# Changing a nanobody against a bacterial HNH protein

An arginine sits between a cysteine and a leucine on a loop of the target, a bacterial HNH nuclease domain-containing protein. The site around it includes neighbouring helices and the chain's C-terminal tail.

Target sequence: MKEKRTYADRAESNKRAVANRRRKVREMAVAQLGGKCRLCGYNRCAQALDIHHLDPKKKNFGISASGYTRSWKAIQDEIALCILICANCHREMHAGVTQLPIEISE

Starting nanobody: QVQLVESGGGLVQAGGSLRLSCAASGSDLRIAIFGWYRQAPGKQRDFLAVIGINGYAKYADSVKGRFTISRDNAKNTAYLQMNSLKVEDTAVYYCAALAEYPPLGAYWGQGTQVTVSS

Here is the predicted structure of the unmutated complex.
């Protein structure tokens, strides 16, 4: 017997599709940026790497809800001024122990 | 290793133009980001422009419209075209580069002097 999909079933399927696309886009971006922390070389867990935008006016890639819907060309333009930073190096930067390799300002 | 060599600096009259070059040398080298900076005596180093490997660029407000950064990926070379130069543009100009892969940190050139006379 074939069951009809409910409204909630369609919403859950769409949610999974969005999550899968975000994961795929992030994996491609991480790979293009070298797959390792720029500051220390960490690469054991890609989820522990932030795609950090060097422009202080820009959000880090992958935090925004809209990143997965853009063309690969648009994503490549966005990450062109990004670097990968692991969670530990990010905390070191916040503590003033480590600095970005270059600085961009207004 | 990676070495950056700036060239194209010199003396120019106000209103004139100069084109700086930054050649990166190194086997199997790919540069993710080139940047241009400058430092006048007694001042901190100022950001001017950066350009990513796909040509996307960002400029400091103070030079937007007058300076243009570009790069030739086949030659591993970045350029800074400087138009409508002013006396306050007088400084040592530095190229910076981030390679696609470690080693960590940025590579810096030794700098090239630009002097703008009135």
């Amino acid at each position: 017997m074939k069951e009809k999909r409910t409204y909630a079933d369609r919403a859950e399927s769409n949610k999974r599709a969005v999550a899968n696309r975000r994961r795929k886009v992030r994996e491609m971006a991480v790979a293009q940026l070298g797959g390792k922390c720029r500051l220390c070389g960490y690469n054991r867990c890609a989820q522990a790497l932030d795609i950090h935008h060097l422009d202080p006016k820009k959000k880090n890639f992958g935090i925004s809800a809209s990143g997965y819907t853009r063309s690969w060309k648009a994503i490549q333009d966005e990450i062109a001024l990004c670097i990968l930073i692991c969670a530990n190096c990010h905390r070191e930067m916040h503590a003033g122990v480590t600095q970005l390799p270059i600085e961009i300002s207004e | 290793q990676v070495q950056l060599v700036e060239s194209g600096g010199g003396l120019v009259q106000a209103g004139g133009s100069l084109r700086l070059s930054c050649a990166a040398s190194g086997s199997d080298l790919r540069i993710a980001i080139f940047g241009w900076y400058r430092q006048a005596p007694g001042k901190q180093r100022d950001f001017l422009a950066v350009i990513g490997i796909n040509g996307y660029a960002k400029y400091a407000d103070s030079v937007k419209g007058r300076f243009t950064i570009s790069r030739d990926n086949a030659k591993n070379t970045a350029y800074l075209q400087m138009n409508s130069l002013k006396v306050e543009d007088t400084a040592v100009y530095y190229c910076a580069a981030l390679a696609e892969y470690p080693p960590l940190g940025a590579y810096w050139g030794q700098g090239t002097q630009v002097t703008v006379s009135s």

All structures and binding effects here are computed, not measured, and may be mistaken. Numbering is sequential along each chain, not an antibody scheme. Changes are always in the binder, and each mutant is built on and compared with the baseline, the best design so far.

## Lysine 58 to asparagine, leucine 104 to glutamine

Problem: Lys58 in CDR2 forms a salt bridge with target Asp55, and Leu104 in CDR3 packs on target Arg38, Leu39 and Cys40. What is this mutant's predicted binding consequence?

Solution: Decline, and a large one. No reliable bound pose emerges. Losing a charge pair and a hydrophobic contact together may explain it.

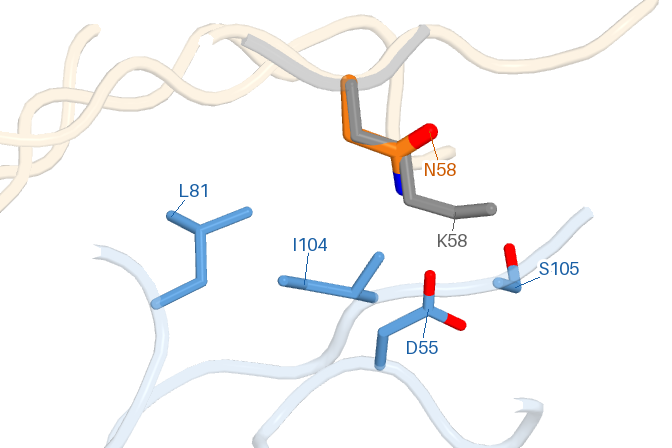
Lysine 58 to asparagine, overlaid on the baseline pose near target Asp55 and Ile104, with the old side chain gray, the new orange and the target's residues blue. In every panel, a dashed line is a polar contact in that particular model; the text counts only contacts that most of the models share.

## Leucine 98 to asparagine, leucine 104 to isoleucine

Problem: In CDR3, Leu98 rests on target Pro101 and Ile102, and Leu104 on the target's Arg38 loop. Should I expect these changes to boost binding?

Solution: No, expect a steep decline, with no dependable pose. Polar asparagine probably suits its hydrophobic neighbours poorly, though isoleucine may contribute.

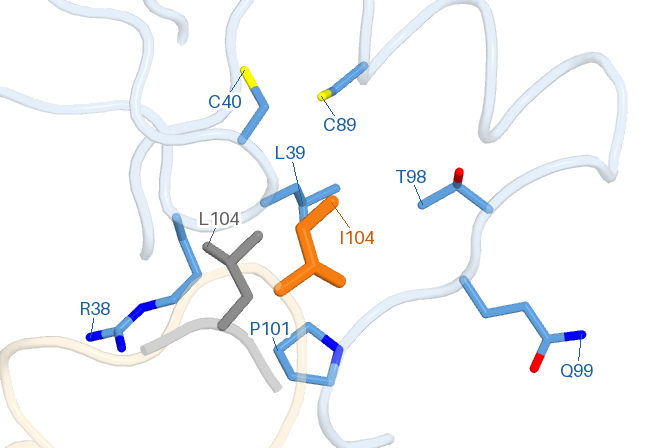
Leucine 104 to isoleucine, overlaid near target Arg38, Leu39 and Cys40.

## Glycine 52 to leucine, tyrosine 56 to valine

Problem: In CDR2, Gly52 grazes target Ala80 and Leu81, and Tyr56 packs on that leucine. What's the predicted binding outcome?

Solution: A large reduction, leaving the binder's placement uncertain. Leucine may not fit where glycine lies against the target helix.

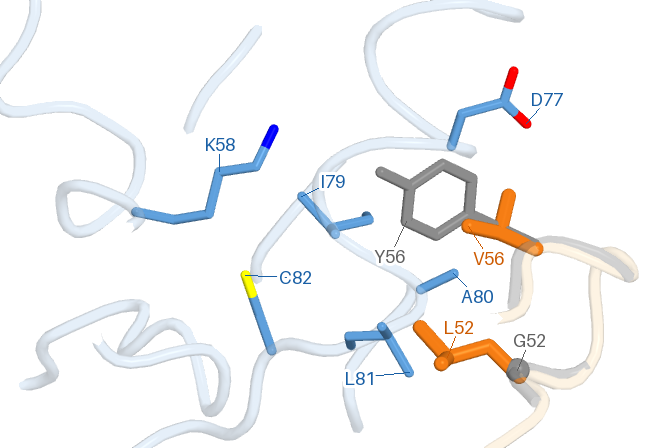
Both changes, at 52 and 56, overlaid near target Asp77, Ala80 and Leu81.

## Isoleucine 33 to methionine, valine 50 to tyrosine

Problem: Ile33 in CDR1 and Val50 in CDR2 both contact target Leu81, and Val50 also reaches target Ile104. Is this mutant predicted to bind worse?

Solution: Yes, far worse, and no convincing complex forms. A tyrosine ring could overcrowd a patch fitted to compact side chains.

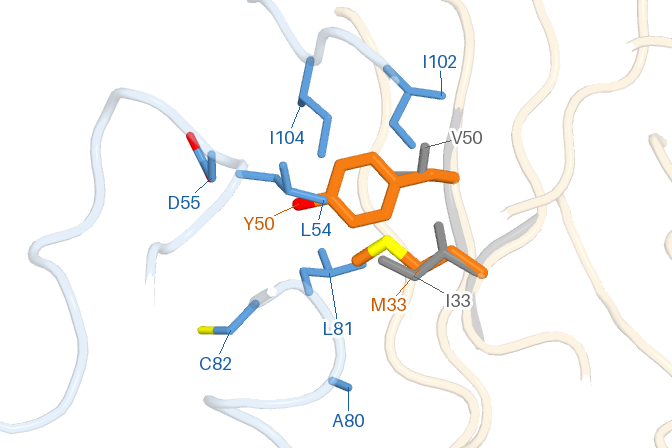
Methionine 33 and tyrosine 50, overlaid near target Leu81 and Ile104.

## Lysine 58 to phenylalanine, alanine 106 to valine

Problem: Lys58 pairs with target Asp55 and lies against target Ile104, while Ala106 in CDR3 touches target Pro101. What is the predicted effect on binding?

Solution: Decline. It is severe, and the pose is unresolved. Phenylalanine offers packing but no charge, so the missing salt bridge is a plausible cause.

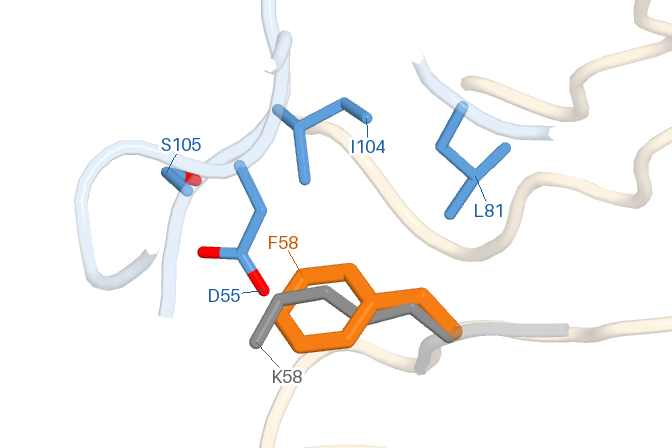
Lysine 58 to phenylalanine, overlaid near target Asp55 and Ile104.

## Tyrosine 56 to phenylalanine, glutamate 100 to asparagine

Problem: Tyr56 packs on target Leu81, and Glu100 in CDR3 has a backbone hydrogen bond to target Arg38. Should I expect a binding boost?

Solution: No, expect about the same, so the baseline stays. Phe56 packs on target Asp77 and Leu81, while Asn100 gives up the bond and only brushes target Gln32 and Leu33. Neither the hydroxyl nor the glutamate appears essential.

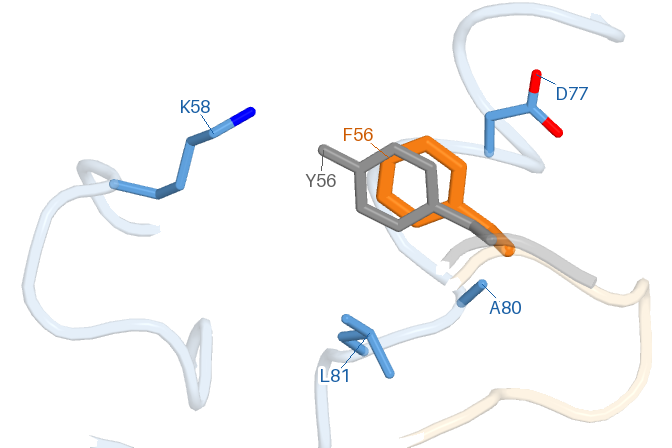
Tyrosine 56 to phenylalanine beside target Asp77 and Leu81.

## Asparagine 54 to arginine, alanine 99 to aspartate

Problem: Asn54 in CDR2 hydrogen-bonds to target Asp77, and the backbone of Ala99 in CDR3 to target Arg38. What outcome is predicted for binding?

Solution: A sharp reduction, without a trustworthy pose. Both new charges look complementary, but the larger side chains may disrupt short-range hydrogen bonds.

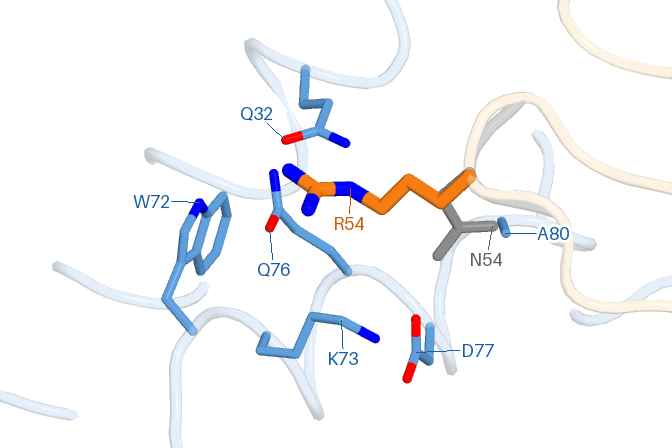
Asparagine 54 to arginine, overlaid near target Gln76 and Asp77.

## Lysine 58 to aspartate, leucine 98 to isoleucine

Problem: Lys58 bridges to target Asp55, and Leu98 sits on target Pro101 and Ile102. Is this mutant expected to bind worse?

Solution: Yes, much worse, with no settled pose. Aspartate would face another aspartate and probably repel it, though isoleucine's branching could also matter.

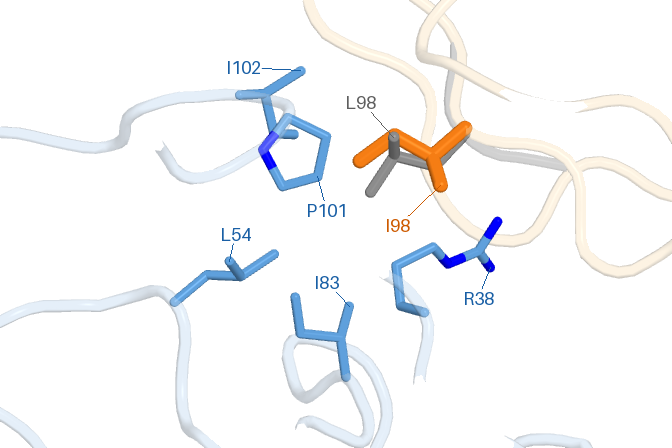
Leucine 98 to isoleucine, overlaid near target Pro101 and Ile102.

## Proline 102 to valine, leucine 104 to glycine

Problem: In CDR3, Pro102 hardly reaches target Arg38, while Leu104 packs on target Arg38, Leu39 and Cys40. Which word describes the predicted binding consequence?

Solution: Improvement, and both changes enter the baseline. Val102 and Gly104 each hydrogen-bond to target Arg38 through their backbones. Binder Tyr101 now engages target Gln32 and Leu33, and binder Pro103 meets target Lys36, although Ala106 leaves target Pro101. Replacing proline frees a backbone NH and glycine adds flexibility, which together may let CDR3 settle closer.

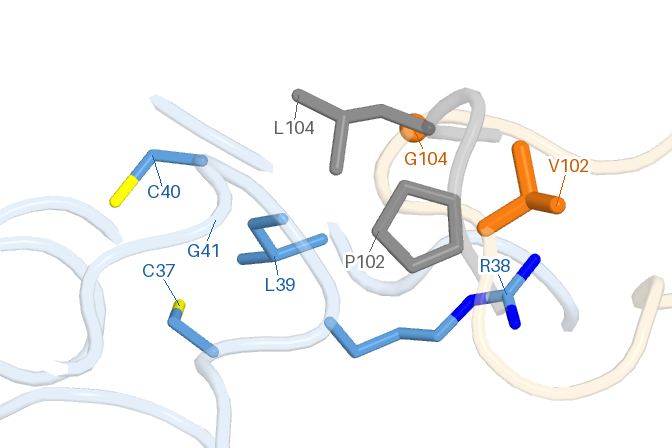
Valine 102 and glycine 104 beside target Arg38, Leu39 and Cys40.

## Isoleucine 51 to proline, tyrosine 56 to methionine

Problem: Ile51 in CDR2 skims target Leu81, and Tyr56 now packs on target Asp77 and Leu81. Should I expect stronger binding?

Solution: No, expect a large decline, with no credible pose. Proline may distort the strand leading into the CDR2 loop.

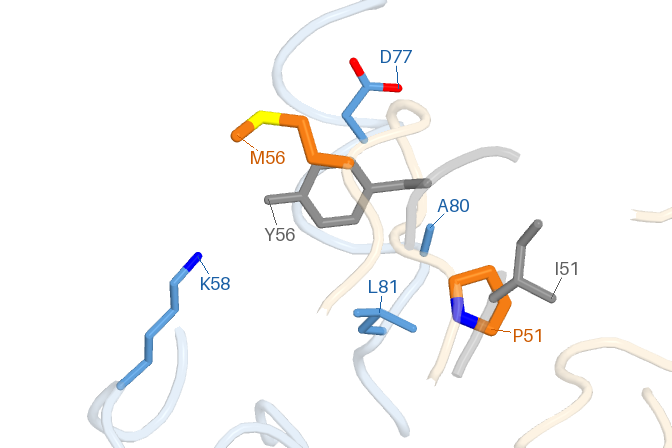
Proline 51 and methionine 56, overlaid near target Asp77 and Leu81.

## Isoleucine 51 to lysine, tyrosine 59 to histidine

Problem: Ile51 has only slight contact with target Leu81, and Tyr59, also in CDR2, has no consistent partner. What's the predicted binding outcome?

Solution: A large reduction, and the pose becomes unreliable. Contacts don't explain this; the nanobody's own fold may be disturbed.

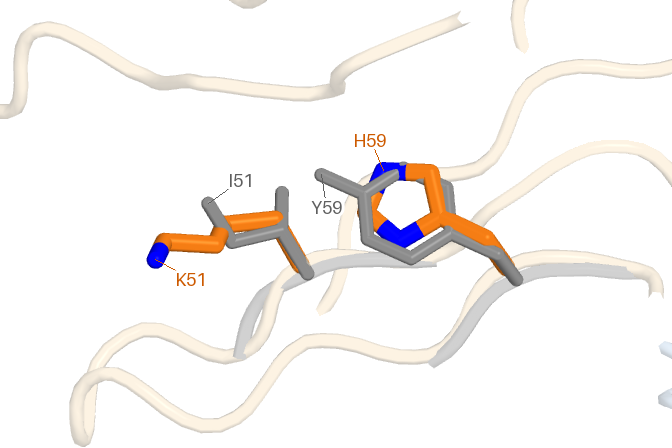
Lysine 51 and histidine 59, overlaid, with no target residue close enough to draw.

## Isoleucine 33 to aspartate, tyrosine 56 to methionine

Problem: Ile33 and Tyr56 both lean on target Leu81, and Tyr56 also on target Asp77. Is this mutant predicted to bind worse?

Solution: Yes, far worse, with no clear docking. Burying aspartate against leucine is probably costly, but methionine 56, now in a second failed pair, is also suspect.

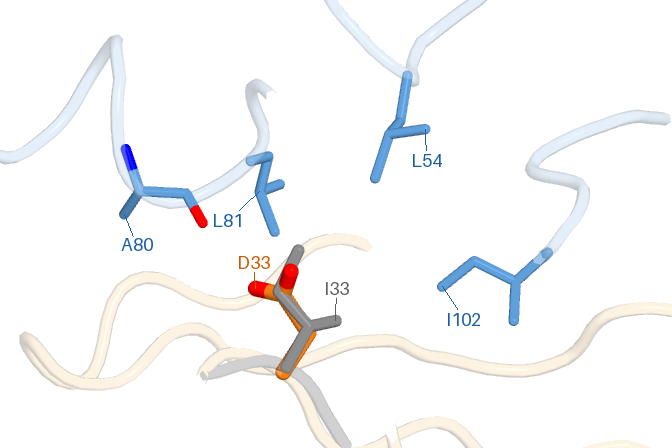
Isoleucine 33 to aspartate, overlaid near target Leu54 and Leu81.

## Tyrosine 56 to aspartate, alanine 96 to methionine

Problem: Tyr56 covers target Asp77 and Leu81, while Ala96 at the base of CDR3 just reaches target Ile102. How is binding predicted to respond?

Solution: Decline, a steep one that leaves no reliable pose. The new aspartate may repel target Asp77, and methionine may lack room.

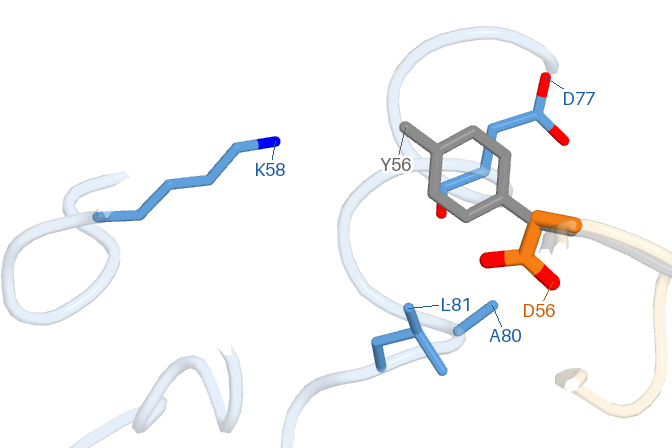
Tyrosine 56 to aspartate, overlaid near target Asp77 and Leu81.

## Isoleucine 33 to lysine, leucine 98 to valine

Problem: Ile33 contacts target Leu81, and Leu98 now touches target Arg38, Pro101 and Ile102. Should I expect this pair to boost binding?

Solution: No, expect a major decline, with the placement in doubt. Adding charge at one hydrophobic contact and shortening another probably weakens both.

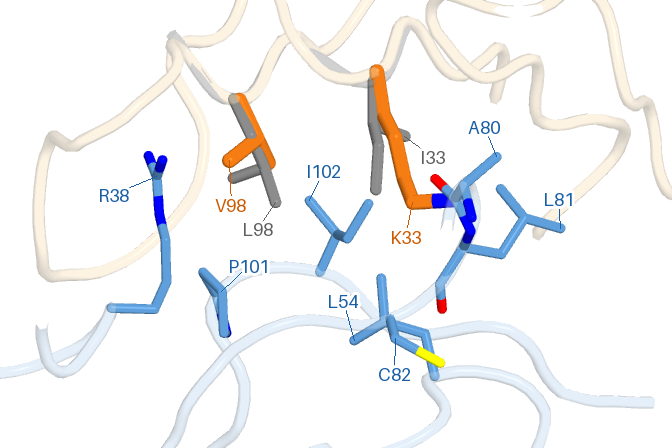
Lysine 33 and valine 98, overlaid near target Leu81, Pro101 and Ile102.

## Valine 102 to threonine, proline 103 to isoleucine

Problem: The Val102 backbone bonds to target Arg38, and Pro103 packs on target Lys36 and Gly41. What's the predicted outcome for binding?

Solution: No meaningful shift, so neither change is kept. Thr102 adds a side-chain hydrogen bond to target Arg38, and Ile103 adds packing on target Cys40. Binder Asn54 and Tyr101 lose bonds to the backbone of target Gln76 and Gln32, respectively, perhaps cancelling the gains.

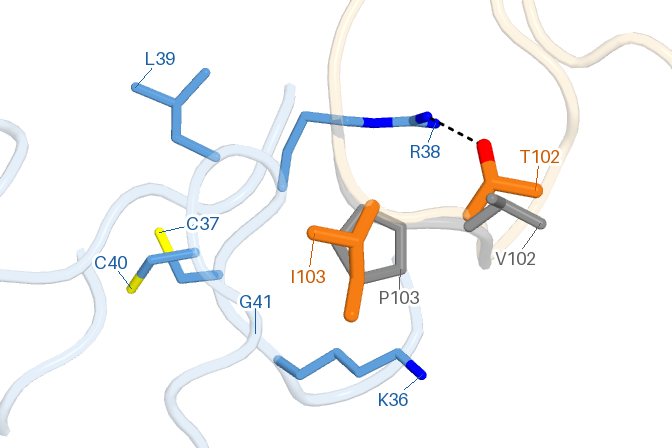
Threonine 102 and isoleucine 103 beside target Lys36, Arg38 and Cys40.

## Tyrosine 56 to lysine, proline 103 to valine

Problem: Tyr56 rests on target Asp77 and Leu81, and Pro103 on target Lys36 and Gly41. Is this mutant expected to bind worse?

Solution: No, better, and both changes join the baseline. Lys56 keeps the contact with target Leu81, and Val103 extends to target Cys40. Binder Gly104 gains another bond to target Arg38, while Asn54 loses its bond to target Gln76. A closer CDR3 fit may help, as may positive charge near target Asp77, although Lys56 forms no salt bridge. Neither change can claim the credit alone.

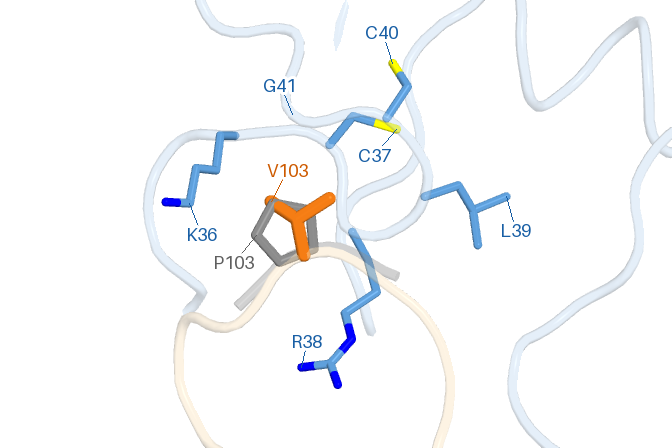
Proline 103 to valine beside target Lys36, Cys40 and Gly41.

## Tyrosine 101 to asparagine, valine 103 to isoleucine

Problem: Tyr101 in CDR3 bonds to the backbone of target Gln32 and packs on target Leu33 and Gly34. Val103 lies on target Lys36, Cys40 and Gly41. What is the predicted binding consequence?

Solution: None, so the baseline stands. Asn101 has no lasting contact, while Ile103 keeps valine's partners. Target Lys57 gains a salt bridge with binder Asp61 but also nears the like charge of binder Lys58. The tyrosine seems dispensable here.

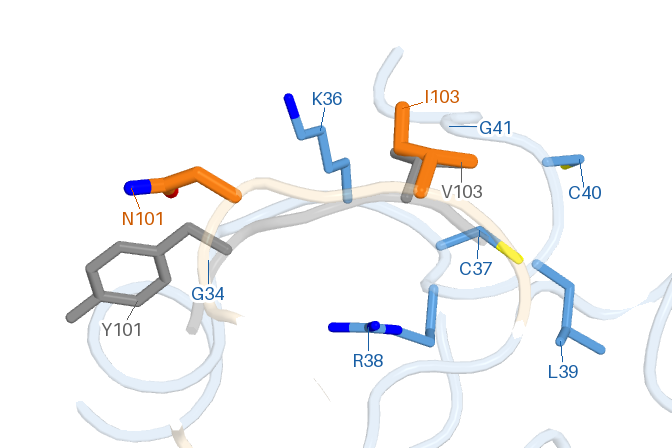
Asparagine 101 and isoleucine 103 near target Gly34, Lys36 and Cys40.

## Tyrosine 101 to methionine, valine 103 to alanine

Problem: Tyr101 engages target Gln32, Leu33 and Gly34, and Val103 packs on target Lys36, Cys40 and Gly41. Should I expect a boost in binding?

Solution: No, expect a decline. Met101 touches target Gly34 and makes a backbone bond to target Lys36, but Ala103 only skims the loop. Binder Leu98 and Gly104 each lose a contact with target Arg38, though binder Tyr37 gains one with target Ile102. Since the previous mutant tolerates losing tyrosine, the small alanine is the likelier cause.

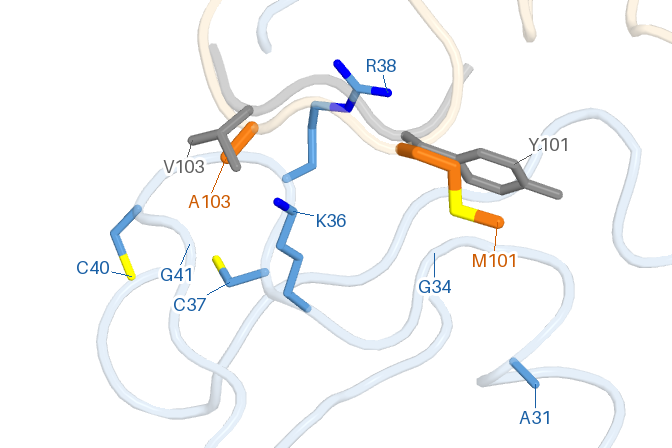
Methionine 101 and alanine 103 near target Gly34, Lys36 and Cys40.

## What this target wants

The best design carries tyrosine 56 to lysine, proline 102 to valine, proline 103 to valine and leucine 104 to glycine. It is predicted to bind far better than the start, with a confidently modelled interface.

Final nanobody: QVQLVESGGGLVQAGGSLRLSCAASGSDLRIAIFGWYRQAPGKQRDFLAVIGINGKAKYADSVKGRFTISRDNAKNTAYLQMNSLKVEDTAVYYCAALAEYVVGGAYWGQGTQVTVSS

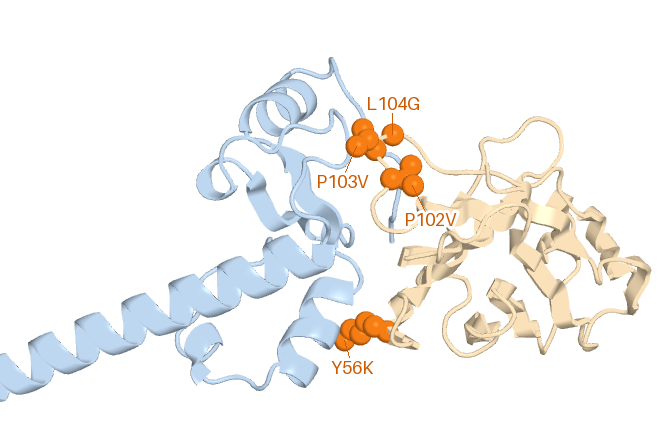
The final complex, with the target pale blue, the binder pale orange and the changed side chains as orange spheres.

The predictions favor a CDR3 that holds target Arg38 through backbone hydrogen bonds from binder positions 99, 102 and 104. Valine or threonine suits 102, glycine suits 104, and valine or isoleucine at 103 covers target Lys36, Cys40 and Gly41.

They also favor hydrophobic binder residues Ile33 and Val50 on target Leu81, and Leu98 on target Pro101 and Ile102. Binder Asn54 and Lys58 supply a hydrogen bond to target Asp77 and a salt bridge to target Asp55, while framework Tyr37 and Phe47 hold the target's tail. Position 56 accepts an aromatic ring or lysine.

Because every change comes in a pair, the warnings are inferences. The predictions disfavor charge at 33, extra bulk at 50 or 52, acid at 56, replacing Ile51, Lys58 or Leu98, and shrinking 103 to alanine.